Side-chain substitutions in a nanobody against ribosomal silencing factor RsfS

The nanobody covered a surface of RsfS, from the Bacteroidota/Chlorobiota group, where strands, loops and a helical stretch presented aromatic and aliphatic side chains among acidic ones. All structures and binding outcomes were computed predictions, not measurements.

Target sequence: MAGKKVRSASEMLATIVTEGIFEKKGEDVVTIDLRKMHNAVADFFVVCHAGSRAQVEAIADSVQMEVKKAVGHNVWKKEGFENAEWVLLDYVDVVVHIFQETARKYYRLEDLWADAEIRLCKPAPPAKKKTKKNASAEEV

Starting nanobody: QVQLVESGGGLVQAEGSLRLSCLVSGDFSNPSFMGWYRQAPGKQREFVARILTDRITYYADSVRGRFTISKDNSKKTLYLQMGSLQPEDTAVYYCRLESSGDYWGQGTQVTVSS

A model of the two together, with the target as the first chain:
Amino acid sequence: MAGKKVRSASEMLATIVTEGIFEKKGEDVVTIDLRKMHNAVADFFVVCHAGSRAQVEAIADSVQMEVKKAVGHNVWKKEGFENAEWVLLDYVDVVVHIFQETARKYYRLEDLWADAEIRLCKPAPPAKKKTKKNASAEEV
Amino acid sequence: QVQLVESGGGLVQAEGSLRLSCLVSGDFSNPSFMGWYRQAPGKQREFVARILTDRITYYADSVRGRFTISKDNSKKTLYLQMGSLQPEDTAVYYCRLESSGDYWGQGTQVTVSS
Repeated sequence: MAGKKVRSASEMLATIVTEGIFEKKGEDVVTIDLRKMHNAVADFFVVCHAGSRAQVEAIADSVQMEVKKAVGHNVWKKEGFENAEWVLLDYVDVVVHIFQETARKYYRLEDLWADAEIRLCKPAPPAKKKTKKNASAEEV
Repeated sequence: QVQLVESGGGLVQAEGSLRLSCLVSGDFSNPSFMGWYRQAPGKQREFVARILTDRITYYADSVRGRFTISKDNSKKTLYLQMGSLQPEDTAVYYCRLESSGDYWGQGTQVTVSS
């Protein structure tokens, strides 16, 4: 039927990942949609950065907890925790990249997939606009 | 500070097989993409295969099903297993470390005779 949209498991997983990133205030969160690229074996990359090693590790933990809670998945492989300049969490269809900011600028990972659809993710606005008063103003 | 050295090229008859190796020397501790590219005479360098982890691989359509990329992290070595080789696969093959400084090897010649 017209207008029916089926969100794949990998799209849902990418969304859950971004929620875990925002929980620990990850910055400049982007998704790289690889599904239309020939020969890609992953559907999405999710990329963000943080200001410190501790924050990178906290984001990685938050993502793992959110994914486990939401869909029961364990990470297949994780790398980079030794110095936490660039941590990778591999969920097969979704690969998560968590950088310290200086490492992100140095490696420029997104440039390798500049032909893919890249989307900047934003958290929802603060809830103040959802008051009863706001709803009445919208009607006028 | 990172060096890539390819080996394993040579002359092989059509339908034959070769395994290319790429030894990575120097120090890197972060996740990296590694890949193989090739350049035939008179043509632009083209992508062949890329690997991120032990299982996330990408292949050019022209080599899918015939070539297999793999790596051995303990030996710091990237491999390209090439099967069912055809004369059109004749090229200089290059190893690339894509995410850190964009490093390339010097190349190894593969020649497939008919």

Numbering ran sequentially along each chain, without an antibody scheme. The starting design served as the first lead.

Round 1. Isoleucine, glycine and aspartate were put in place of binder Thr57, Ser99 and Ser100, respectively. Thr57 had grazed target Asn39 and Val41, while the CDR3 serines lay against target Trp86 and Tyr107. The variant was predicted to bind more weakly and was dropped. No reliable pose emerged to explain why.

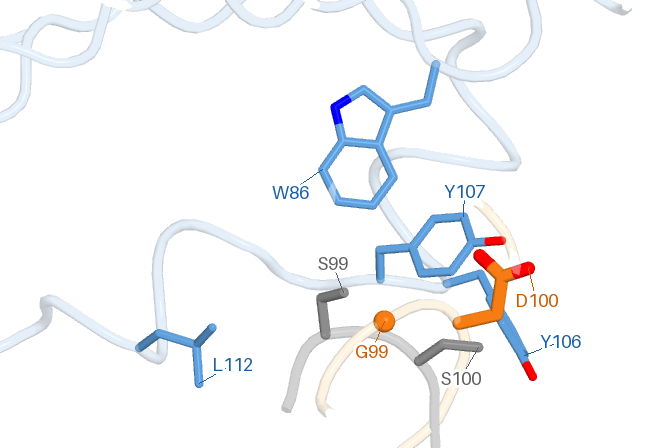
Aspartate in place of Ser100 and glycine in place of Ser99 are overlaid on the earlier pose near target Trp86 and Tyr107, with old side chains gray, new ones orange and target residues blue. In every panel, a dashed line is a polar contact in that particular model; the text goes by what most predictions agree on, which may be fewer bonds.

Round 2. CDR3 received asparagine in place of Glu98, which had rested on target Leu112, and glycine in place of Ser100, the neighbor of target Tyr107. By the model, binding became less likely, so the lead stood. The variant's placement was too uncertain to interpret.

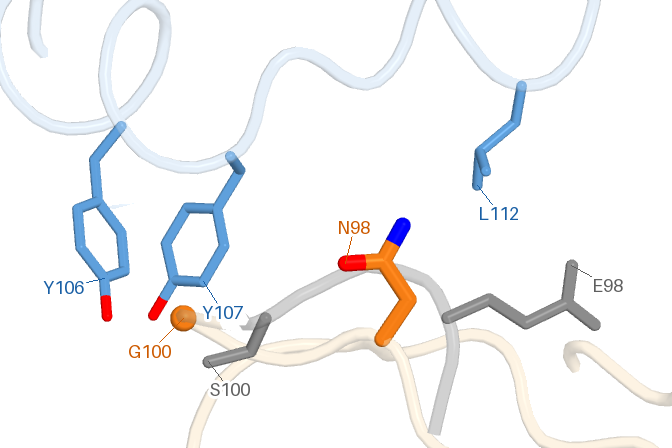
Asparagine and glycine in place of Glu98 and Ser100 are overlaid near target Tyr107 and Leu112.

Round 3. Tyrosine went in place of CDR1 Phe33, which had nestled among target Phe45, Leu109, Leu112 and Trp113, and methionine in place of CDR2 Arg55, which had formed a salt bridge with target Asp90. The pair was predicted to diminish binding and was discarded. Without a dependable pose, a buried hydroxyl and a lost charge both remained possible causes.

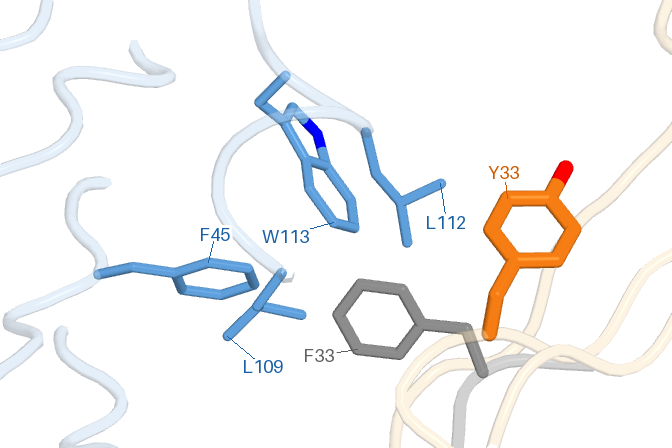
Tyrosine in place of Phe33 is overlaid near target Phe45, Leu109, Leu112 and Trp113.

Round 4. The binder took isoleucine in place of Asn30, tryptophan in place of Thr57 and isoleucine in place of Ser99. Asn30 had hydrogen-bonded to target Tyr107, Thr57 had brushed Asn39 and Val41, and Ser99 had touched Trp86. Weaker binding was predicted, and none was kept. The model could not place this greasier variant with confidence.

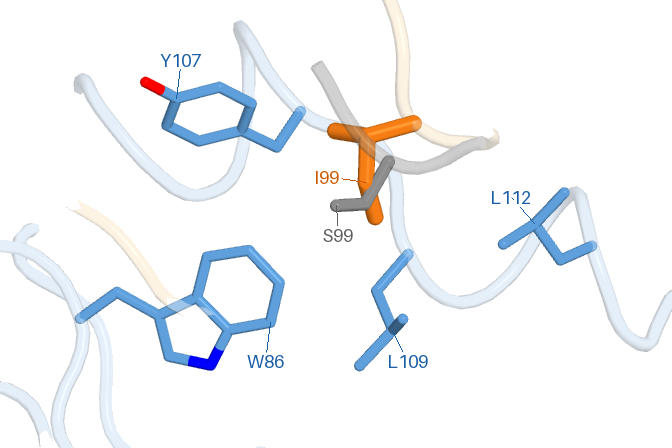
Isoleucine in place of Ser99 is shown near target Trp86 and Tyr107.

Round 5. Leucine, glutamate and tryptophan stood in place of binder Pro31, Tyr58 and Ser99, respectively. Pro31 had lain on target Trp86 and Leu88, Tyr58 on Trp113, and Ser99 on Trp86. The model rated this variant less likely to bind, leaving the lead unchanged. Its pose was unresolved, although two enlarged side chains might have crowded target Trp86.

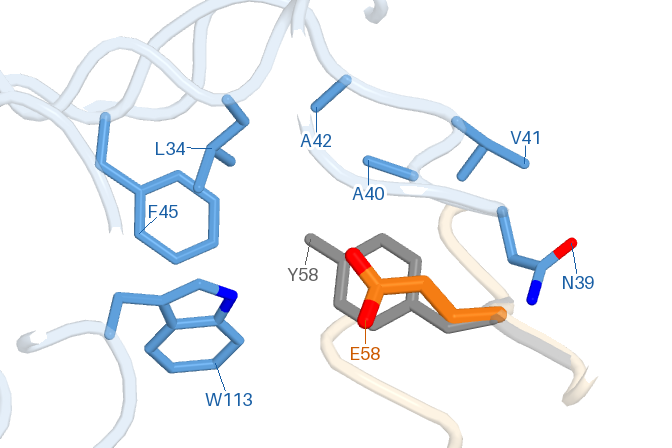
Glutamate in place of Tyr58 is overlaid near target Asn39, Val41 and Trp113.

Round 6. The substitutions were serine in place of Asn30, alanine in place of Ser99 and glycine in place of Ser100. The old residues had contacted target Tyr107, Trp86 and Tyr107, respectively. This design was predicted to bind more tightly and became the current lead. In a shifted pose, binder Ser30 hydrogen-bonded to target Glu79, while target Tyr107 gained packing from Phe33, a backbone hydrogen bond from Gly100 and a light touch from Ala99. Smaller side chains may together have let the loops settle differently.

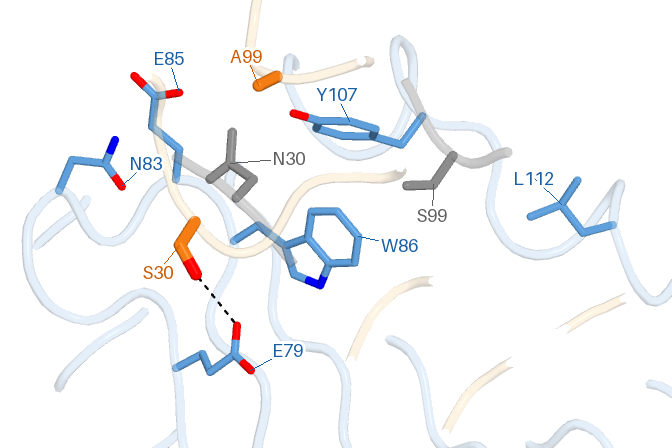
Serine and alanine in place of Asn30 and Ser99 are shown near target Glu79, Trp86 and Tyr107.

Round 7. CDR2 carried tyrosine in place of Asp54, the salt-bridge partner of target Lys77, and lysine in place of Arg55. Besides pairing with target Asp90, that arginine had leaned on Trp76 and Val92 and hydrogen-bonded to the Val41 and Val92 backbones. Predicted binding was much weaker, and both were rejected. No trustworthy pose resulted, but tyrosine lacked aspartate's charge, and lysine probably could not reproduce arginine's spread of hydrogen bonds.

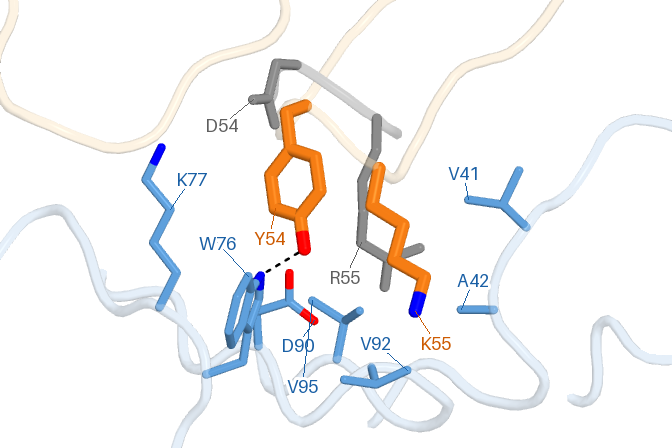
Tyrosine and lysine in place of Asp54 and Arg55 are shown near target Trp76, Lys77 and Asp90.

Round 8. Valine was tried in place of binder Pro31, which had sat against target Glu79, Trp86 and Leu88, with methionine in place of Arg55, the partner of target Asp90. The combination was predicted to diminish binding sharply and was set aside. Its pose was uncertain, though methionine could supply neither arginine's salt bridge nor its hydrogen bonds.

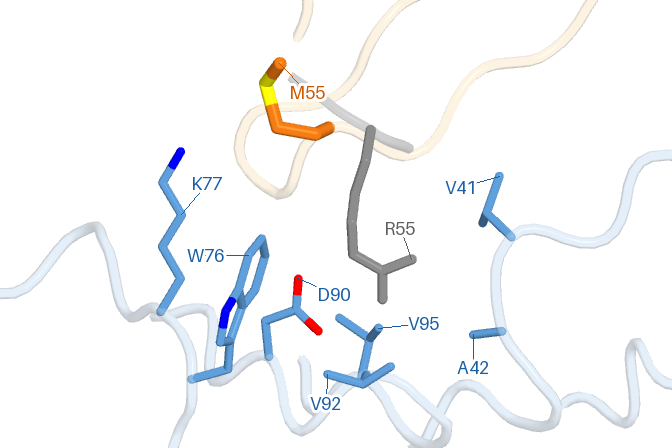
Methionine in place of Arg55 is overlaid near target Trp76, Asp90 and Val92.

Round 9. Valine in place of Pro31, again beside target Trp86, was paired with tyrosine in place of CDR3 Gly101, whose backbone had hydrogen-bonded to target Tyr106. The variant was predicted to bind more weakly and was not retained. Val31 kept proline's partners, but Tyr101 only skimmed target Tyr106, and binder Ser30 lost its bond to Glu79. The lost hydrogen bonds perhaps outweighed packing gained elsewhere.

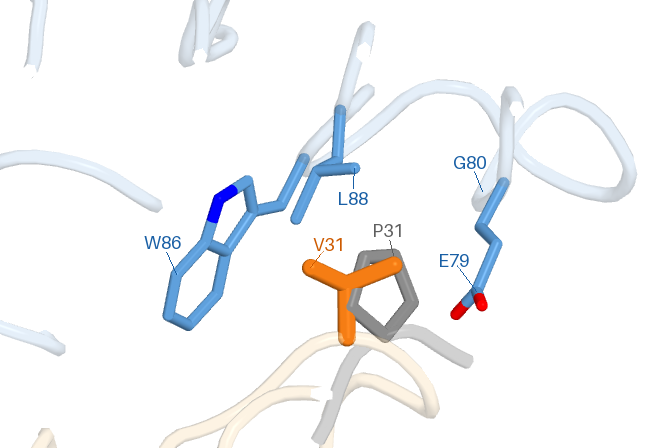
Valine in place of Pro31 is shown with target Glu79, Trp86 and Leu88.

Round 10. Phenylalanine, asparagine and arginine went in place of binder Asp54, Tyr59 and Asp102, respectively. Asp54 had paired with target Lys77, Tyr59 had lacked a steady partner, and Asp102 had grazed target Tyr106. The model judged binding far less likely, and the current lead remained. No firm pose was found; losing the Lys77 salt bridge was one plausible cause.

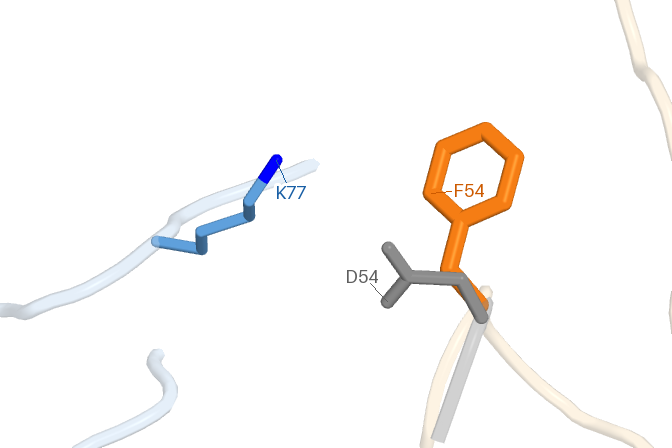
Phenylalanine in place of Asp54 is shown near target Lys77.

Round 11. The binder received proline in place of Phe33, which had contacted target Trp86, Tyr107, Leu109 and Leu112, and asparagine in place of Glu98, which had only brushed target Tyr106 and Tyr107. The pair was predicted to boost binding greatly and was carried forward. Pro33 still touched Trp86 and Tyr107, while Asn98 hydrogen-bonded to the Tyr107 backbone and met Leu112. Binder Arg50 bonded to the Leu112 backbone, and binder Leu52 traded target Leu88 for Phe45 and Leu109. Removing the bulky ring may have opened this hydrophobic patch to CDR2, though neither substitution was tested alone.

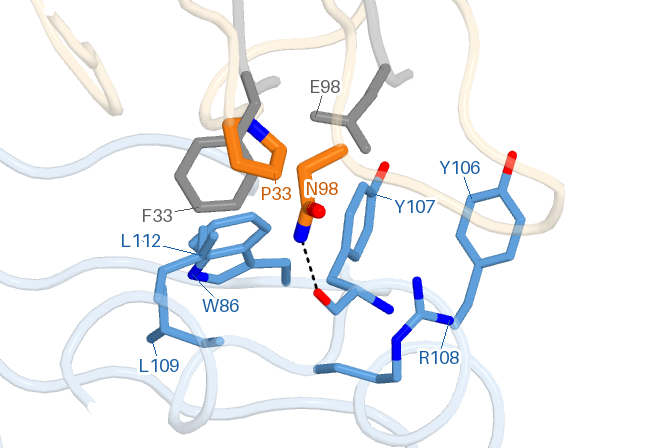
Proline and asparagine in place of Phe33 and Glu98 are shown with target Trp86, Tyr107 and Leu112.

Round 12. Threonine was placed at binder Ser32, which had lightly touched target Trp86, and serine in place of Arg50, which had packed against target Leu112 and bonded to its backbone. Much weaker binding was predicted, so neither was adopted. Both new residues lacked steady contacts, and binder Leu52 left target Phe45 and Leu109. Serine was probably too short to replace arginine as an anchor.

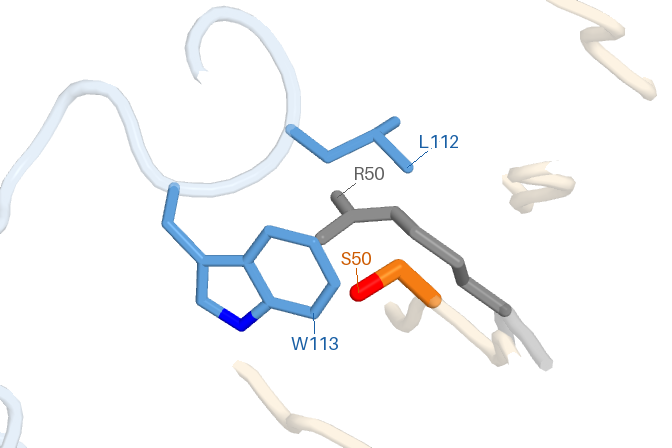
Serine in place of Arg50 is shown near target Leu112 and Trp113.

Round 13. CDR1 took valine in place of Pro31, which had rested on target Glu79, Trp86 and Leu88, and glutamate in place of Ser32, at the edge of Trp86. This design was far less likely to bind, by the model, and was dropped. Glu32 gained packing and a hydrogen bond with target Tyr107, but Val31 made only faint contacts. Since valine had fitted in round 9, its changed surroundings may have displaced it.

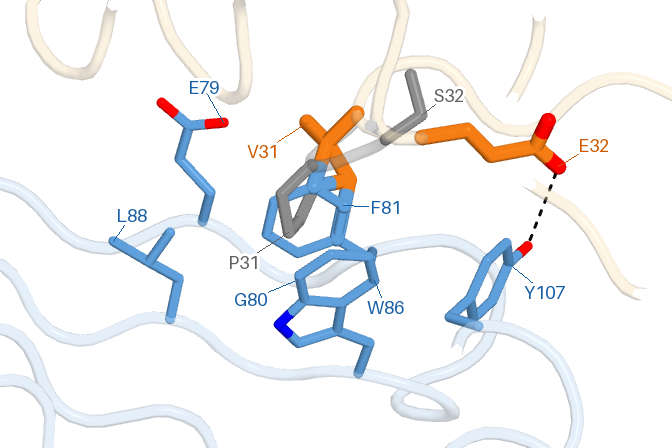
Valine and glutamate in place of Pro31 and Ser32 are shown with target Glu79, Trp86 and Tyr107.

Round 14. Glutamate went in place of binder Ser29, which had grazed target Tyr107, and methionine in place of Pro31, beside target Glu79, Trp86 and Leu88. The variant was predicted to bind far more weakly and was discarded. It had no dependable pose, though losing proline's rigidity might have loosened CDR1.

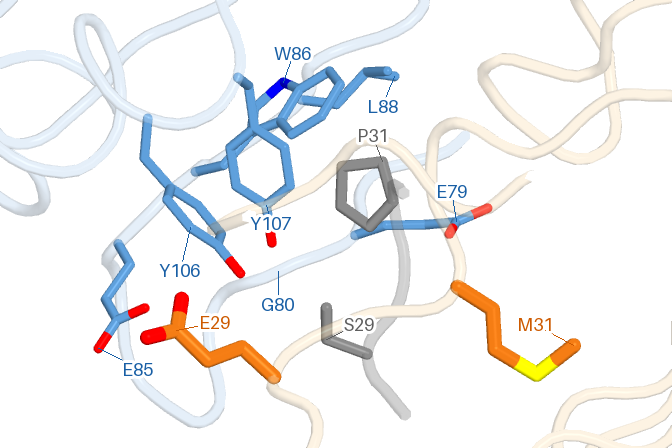
Glutamate and methionine in place of Ser29 and Pro31 are overlaid near target Glu79, Trp86 and Tyr107.

Round 15. CDR3 carried histidine in place of Asn98, which had touched target Leu112 and bonded to the Tyr107 backbone, and leucine in place of Gly100, which had shared a backbone hydrogen bond with target Tyr106. Tighter binding was predicted, and both were kept. His98 preserved those contacts and added a bond to the target Arg108 backbone. Leu100 retained its backbone bond and packed against Tyr106. These additions apparently outweighed the lost contact between binder Ala99 and target Tyr107.

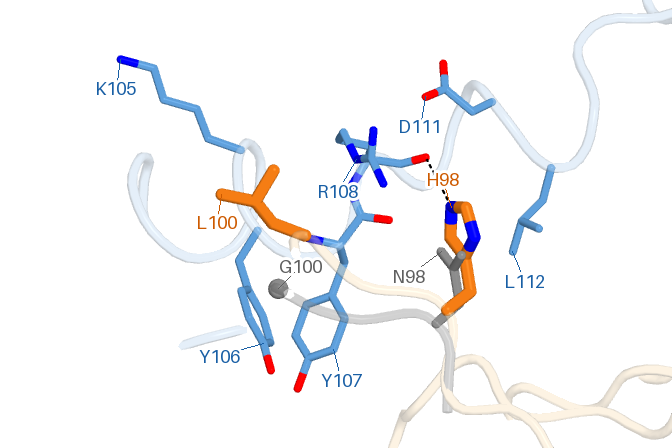
Histidine and leucine in place of Asn98 and Gly100 are shown with target Tyr106, Tyr107, Arg108 and Leu112.

The round 15 design was the best overall, with a confidently modeled interface and far tighter predicted binding than the start. Its new residues were Ser30, Pro33, His98, Ala99 and Leu100.

Final nanobody: QVQLVESGGGLVQAEGSLRLSCLVSGDFSSPSPMGWYRQAPGKQREFVARILTDRITYYADSVRGRFTISKDNSKKTLYLQMGSLQPEDTAVYYCRLHALGDYWGQGTQVTVSS

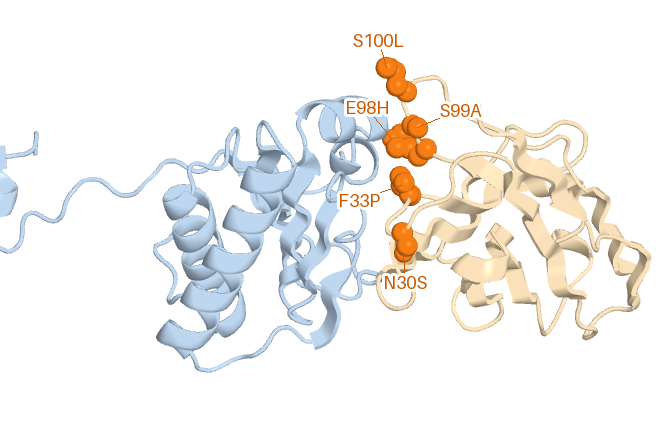
The final complex is shown with the target pale blue, the binder pale orange and the changed side chains as orange spheres.

The predictions favored compact CDR1 residues: Ser30 bonding to target Glu79, and Pro31 and Pro33 against target Trp86. In CDR2, they favored long hydrogen-bond donors, Arg50 at the target Leu112 backbone and Arg55 at target Asp90, with aliphatic Leu52 and Ile56 covering target Phe45. In CDR3, they favored a polar residue at 98 that reached the target backbone, a small one at 99 and leucine at 100 against target Tyr106. Variants that replaced binder Pro31, Arg50, Asp54 or Arg55, or put bulk at 99 or 101, all fared worse in the model. These were changes to avoid, with the caution that each came alongside other substitutions.